User: The target is the NUMOD1 domain-containing DNA-binding protein from Mammaliicoccus, possibly just one domain.

Target sequence: MEFNITELNNLLKNYYKSKAEMARSLNISKSHLDKVLKGEGIGVKVIEGLKKECLIHNLEFAELTIPPKLILENQIVKSIEIIDSNNEVLASISSRDIIIKEGLDVLFNY

Starting minibinder: QRLRIRDYFEGEPDDEVVPYREFLERLRRAGYISDSQFERNLRRFERIAEEAGGDPELFRRLLAQ

Modelled complex:
């Protein structure tokens, strides 16, 4: 999972008075937060903390991430739509919401 | 059930409508899924389609997990 460094720093700038405040909210040290703001040291604990902070501030966690590129037939896939026999859209799924992991089914998050 | 694949480029998207099997084949050819994942996901899709019985809303819900 890759993070958008600009958006991580915007989170700090827009919603906290200081790095110390943000670090307390994430329950990590200020030195650890300095790494996080460079896109480093972001494990499960930090991810869970960032998700909670996004919920508190009414933000989408996905906006803090750089979506993986799904490239099929030399084209970058933006999204897929599941359609019925009348070509009506049943679901629209961003490429970041198509879950492909070894040992799992291909899942669609919508 | 069919999928409309929307690619990303400047300007208008270049839409393509394919069967789910073809979508899985493209994932396999690109190296995103293995042969065993391909077979398992195709069989799952077929079971969901049969269980939905032609009901598109039920198909949508079953496919979402």
């Amino acid at each position: 999972m890759e993070f958008n460094i600009t958006e991580l720093n915007n989170l700090l700038k827009n919603y906290y008075k200081s790095k110390a405040e943000m670090a307390r909210s994430l329950n990590i040290s200020k030195s650890h937060l300095d790494k996080v703001l460079k896109g480093e040291g972001i494990g499960v604990k930090v991810i869970e903390g960032l998700k909670k902070e996004c919920l508190i501030h009414n933000l989408e966690f996905a906006e803090l991430t750089i979506p993986p590129k799904l490239i099929l037939e030399n084209q970058i896939v933006k999204s897929i739509e599941i359609i019925d026999s009348n070509n009506e859209v049943l679901a629209s799924i961003s490429s970041r919401d198509i879950i492909i992991k070894e040992g799992l089914d291909v899942l669609f998050n919508y | 059930q069919r999928l409309r694949i929307r690619d990303y480029f400047e300007g208008e998207p270049d839409d393509e409508v394919v069967p789910y099997r073809e979508f899985l084949e493209r994932l396999r050819r690109a190296g995103y899924i293995s042969d065993s994942q391909f077979e398992r996901n195709l069989r799952r899709f077929e079971r969901i389609a049969e269980e939905a019985g032609g009901d598109p809303e039920l198909f949508r819900r079953l496919l979402a997990q």

All structures and binding effects here are computed predictions, not experimental measurements.

What does the first trial, F23V+L24G, do?

Advisor: Binder Phe23 rests against target Leu72, Ile80 and Phe108; Leu24 has no steady partner. The pair is predicted to be harmful, leaving no reliable binding mode. Valine may underfill the hydrophobic patch, and glycine may loosen the first helix.

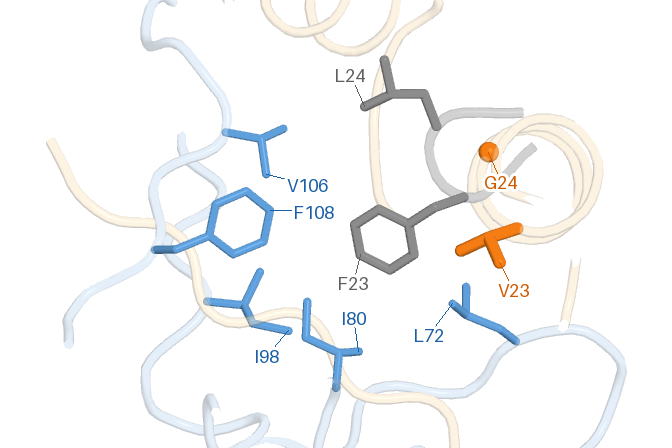
F23V+L24G overlaid near target Leu72, Ile80 and Phe108, with old side chains gray, new ones orange and target residues blue. The close-ups each come from a single predicted structure, whose polar contacts are dashed; the text goes by what most predictions agree on, which may be fewer bonds.

User: What about R4Q+R6V?

Advisor: Both arginines, on the binder's first strand, form salt bridges with target Glu81. The change is predicted to be harmless, though the incumbent stays. Gln4 only grazes the target and Val6 meets its Ile83, suggesting those bridges are dispensable.

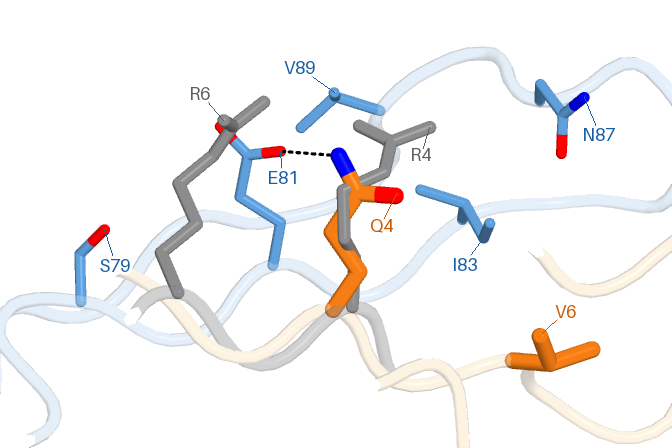
R4Q+R6V beside target Glu81 and Ile83.

User: And Y8L+F23A?

Advisor: Binder Tyr8 pairs backbones with target Ile76 and touches Lys78, while Phe23 covers the hydrophobic patch. The modelled interaction gets weaker, and placement becomes uncertain. Losing two aromatic rings probably removes too much packing.

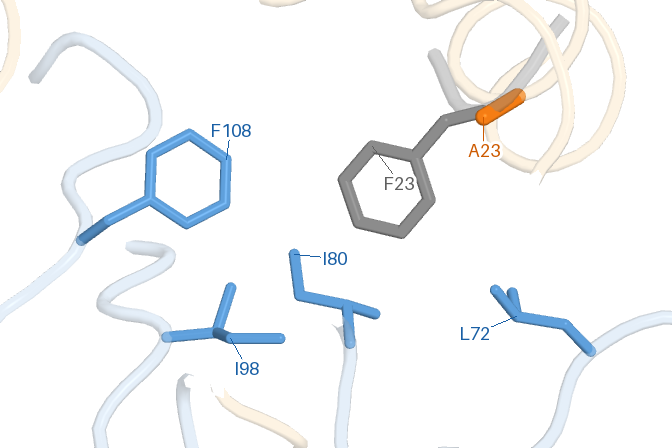
F23A overlaid near target Leu72, Ile80 and Phe108.

User: How does R26K+Q37L fare?

Advisor: Binder Arg26 lies against target Leu72 and Glu73, and Gln37 hydrogen-bonds to the target's Lys101 backbone. These mutations are predicted to be harmful, with no dependable arrangement emerging. Leucine cannot make that bond, though lysine's shorter reach could also matter.

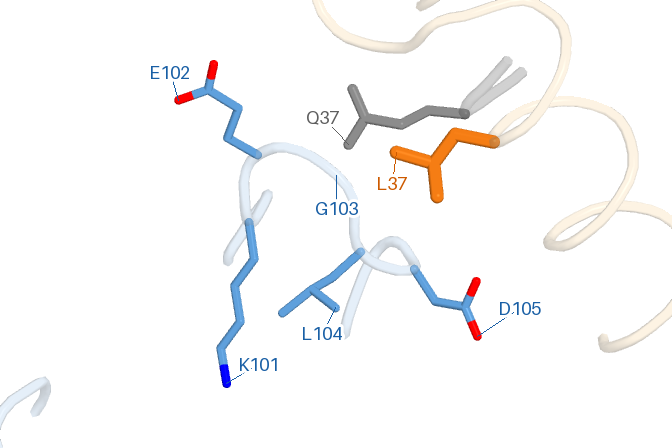
Q37L beside target Lys101 through Asp105.

User: What happens with Y32F+R40V?

Advisor: Binder Tyr32 bonds to the backbone of target Lys69 and Ile71; Arg40 bonds to the Gly103 and Leu104 backbone and bridges to Asp105. The modelled interaction gets weaker, without a settled pose. Deleting both a hydroxyl and a charge plausibly removes polar anchors.

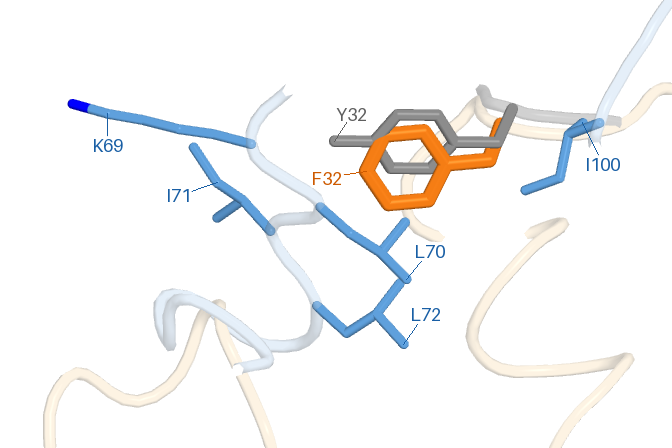
Y32F overlaid near target Lys69, Leu70 and Ile71.

User: And R2N+I5Q?

Advisor: Binder Arg2 contacts target Ile83, Asp84 and Asn87, and Ile5 touches Val77. This trial is predicted to be harmful, and the binder's position is unclear. Glutamine may suit the greasy strand contact poorly, but its effect cannot be separated from asparagine's.

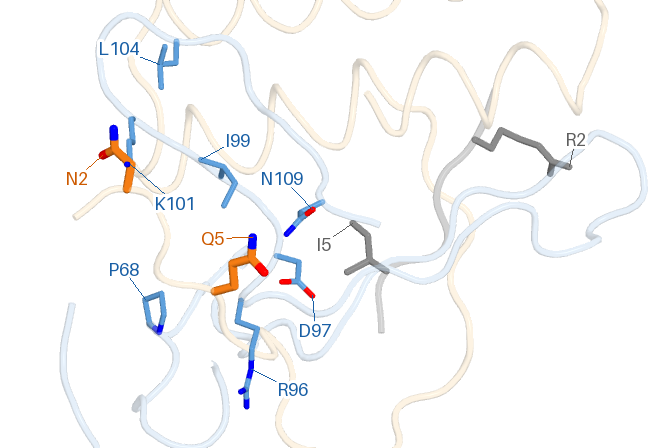
R2N+I5Q overlaid, with target Arg96, Asp97 and Ile99 among the residues drawn.

User: What does R4M+L24F do?

Advisor: Binder Arg4 pairs with target Glu81 through backbone and charge; Leu24 lacks a lasting contact. The modelled interaction gets much stronger, making this the incumbent. Phe24 reaches target Val106, and the strand slides by two residues: binder Met4, Arg6 and Tyr8 now pair with target Ile83, Glu81 and Lys78, respectively. The new register, the extra hydrophobic packing or both could explain the gain.

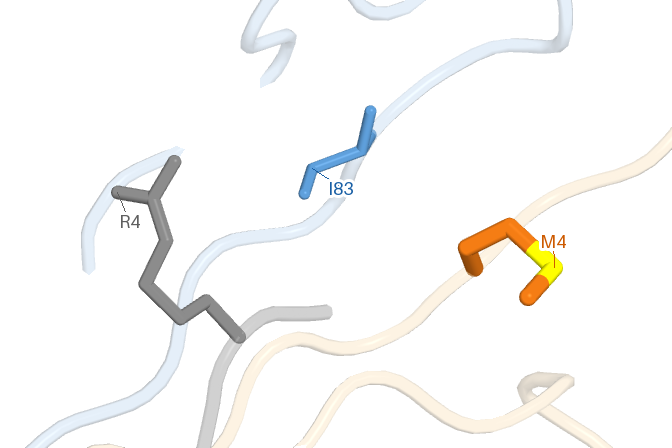
R4M beside target Ile83, with the old binder superimposed on the new pose.

User: How about D7F+Y8T?

Advisor: Binder Asp7 skims target Val77, Ser79 and Ile80; Tyr8 pairs with Lys78 and Ser79 and bonds to Glu81. The pair is predicted to be harmless but is not kept. Thr8 preserves the backbone pairing and Phe7 reaches target Leu72 and Ile80. Binder Ile5 and Phe23 lose packing, perhaps cancelling any benefit.

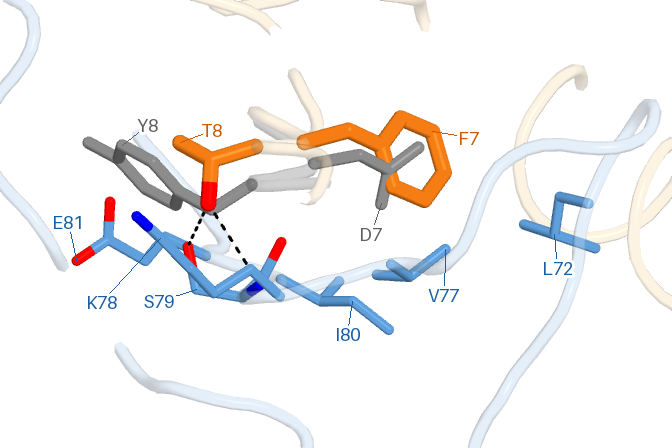
D7F+Y8T beside target Leu72, Ser79 and Ile80.

User: And M4Q+F23Y?

Advisor: Binder Met4 pairs with target Ile83, and Phe23 touches Leu72 and Ile80. The modelled interaction gets weaker. Both replacements keep those contacts, while binder Arg29 loses target Glu73 and Arg60 loses its Leu90 packing and Tyr110 bond. The local contacts offer little explanation, though a hydroxyl may be unwelcome in the hydrophobic patch.

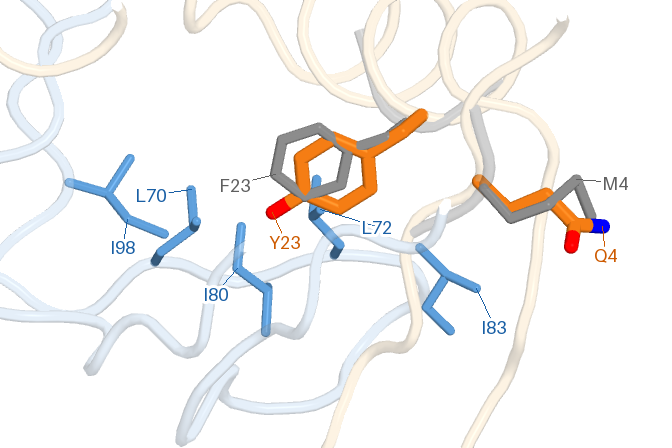
M4Q+F23Y beside target Leu72, Ile80 and Ile83.

User: What comes of R44E+F45Y+R60E?

Advisor: Binder Arg44 bridges to target Asp105, Phe45 touches Ile82 and Phe108, and Arg60 holds Leu90, Ala91 and Tyr110. The trio is predicted to be very harmful, yielding no trustworthy complex. Repulsion between binder Glu44 and target Asp105 is one plausible contributor.

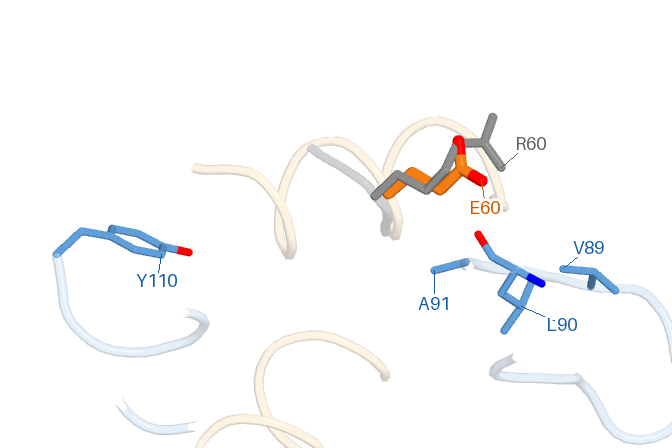
R60E beside target Leu90, Ala91 and Tyr110.

User: And L3R+Y32L?

Advisor: Binder Leu3 brushes target Ile82 through Asp84 and Leu90. Tyr32 nestles against target Leu70, Leu72 and Ile100, bonding to the Ile71 backbone. The modelled interaction gets much weaker, with no clear placement. Leucine lacks tyrosine's ring and hydroxyl, and arginine may fit poorly among hydrophobic neighbours.

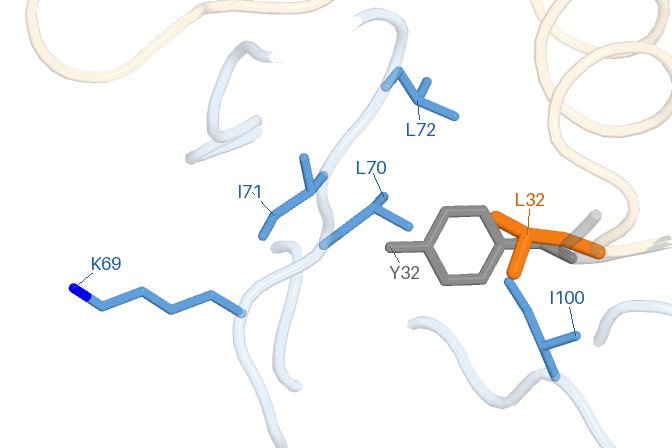
Y32L beside target Leu70, Ile71 and Leu72.

User: What about M4K+I5L+N41F?

Advisor: Binder Met4 pairs with target Ile83, Ile5 touches Ile80, and Asn41 bonds to the Val106 backbone. Together the mutations are predicted to be very harmful, and the docking is unresolved. Phenylalanine forfeits that bond and may crowd the site, though the strand changes could contribute.

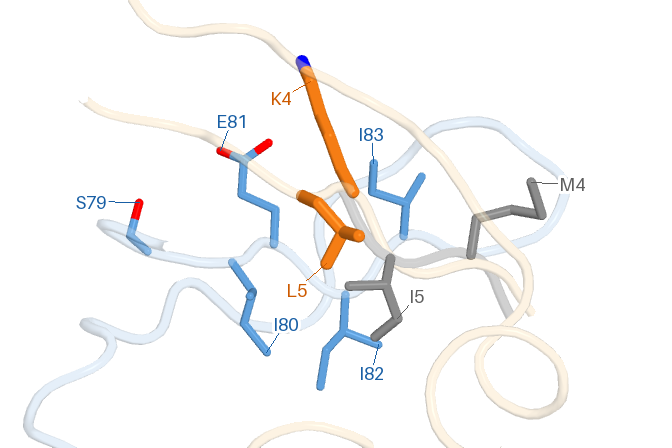
M4K+I5L overlaid near target Ile80 and Ile83.

User: How does Q1S+D7V do?

Advisor: Binder Gln1 grazes target Ser85, and Asp7 sits loosely by Val77 and Ile80. The pair is predicted to be helpful and becomes the incumbent. Ser1 makes no steady contact, while Val7 packs against both hydrophobic residues. Valine favors strands and probably suits this surface better than a charge, although it is not tested alone.

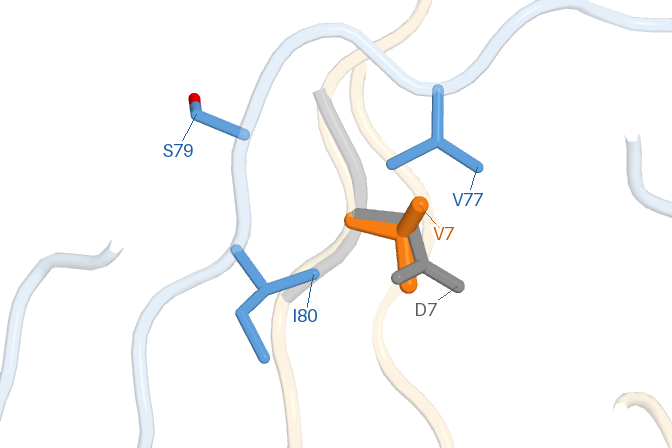
D7V beside target Val77, Ser79 and Ile80.

User: And L3M+F9S+Q37T?

Advisor: Binder Leu3 touches target Asp84, Phe9 lies on Gln75 and Val77, and Gln37 bonds to the Lys101 and Leu104 backbone. The modelled interaction gets stronger, so all three carry forward. Met3 also reaches target Leu90, Ser9 and binder Glu12 bond to target Gln75, and Thr37 bonds to target Glu102 and Gly103. Small hydroxyl side chains seem to suit these loops, but the credit cannot be divided.

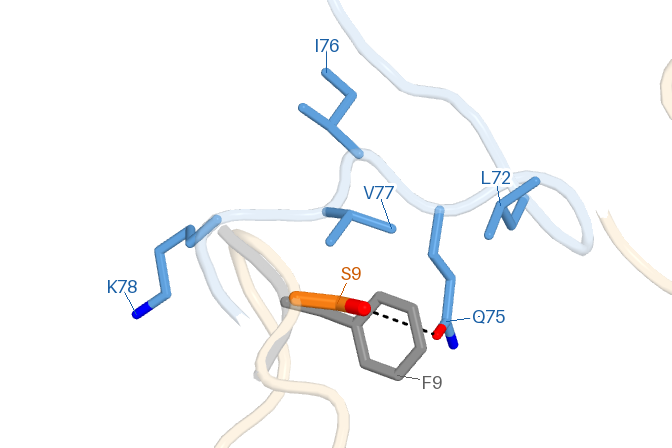
F9S beside target Gln75 and Val77.

User: What does E10Y+F23Y+R44K do?

Advisor: Binder Glu10 pairs with target Ile76, Phe23 touches Leu72, Ile80 and Phe108, and Arg44 bridges to Asp105. This trial is predicted to be harmful. Tyr10 keeps the pairing, but Tyr23 loses target Phe108, Lys44 hardly reaches Asp105, and both bonds to Gln75 disappear. Those losses may together account for it.

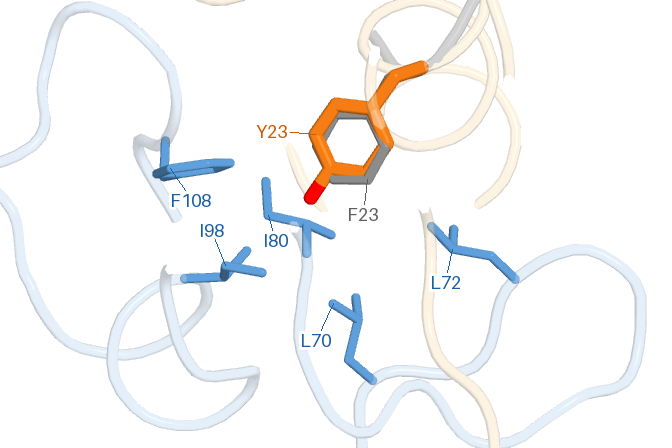
F23Y beside target Leu72, Ile80 and Phe108.

User: And E12D+Y20D?

Advisor: Binder Glu12 bonds to target Gln75, and Tyr20 leans on Phe108. The modelled interaction gets much weaker, with no credible pose. Asp12 may fall short, while Asp20 would put a charge against an aromatic ring.

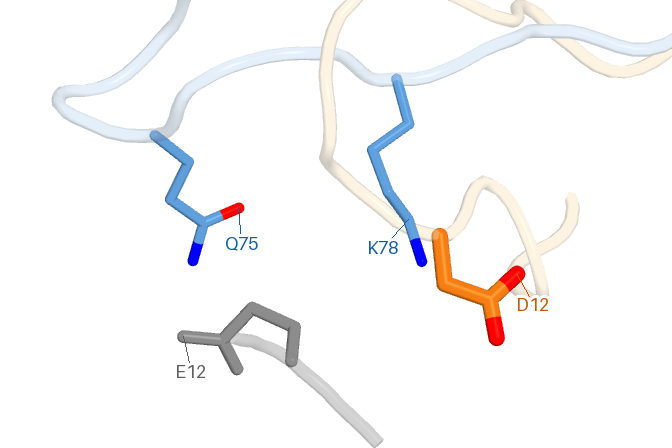
E12D overlaid near target Gln75 and Lys78.

User: Which design comes out best, and what does this target want?

Advisor: The best carries Q1S+L3M+R4M+D7V+F9S+L24F+Q37T and is predicted to bind much more strongly than the start.

Its sequence: SRMMIRVYSEGEPDDEVVPYREFFERLRRAGYISDSTFERNLRRFERIAEEAGGDPELFRRLLAQ

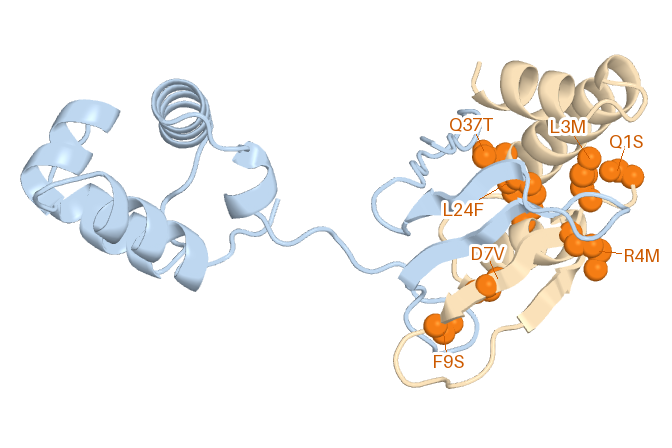
The whole final complex, with target pale blue, binder pale orange and changed side chains as orange spheres.

Since mutations come in groups, individual preferences remain inferences. The predictions favor a binder strand paired along target Ile76 to Ile83, with hydrophobic Ile5 and Val7 against target Ile80 and Val77. They favor binder aromatics at 20, 23 and 24 over target Leu72, Ile80, Val106 and Phe108, and Tyr32 bonded to the target's Ile71 backbone.

Around that core, they favor polar partners: binder Ser9 and Glu12 for target Gln75, Thr37 for Glu102, Asn41 for the Val106 backbone, and Arg40 and Arg44 for Asp105. Binder Arg60 holds target Leu90 and Tyr110.

They disfavor shrinking or hydroxylating binder Phe23, replacing Tyr32, swapping polar anchors for hydrophobic side chains, and placing acids opposite target Asp105 or Phe108.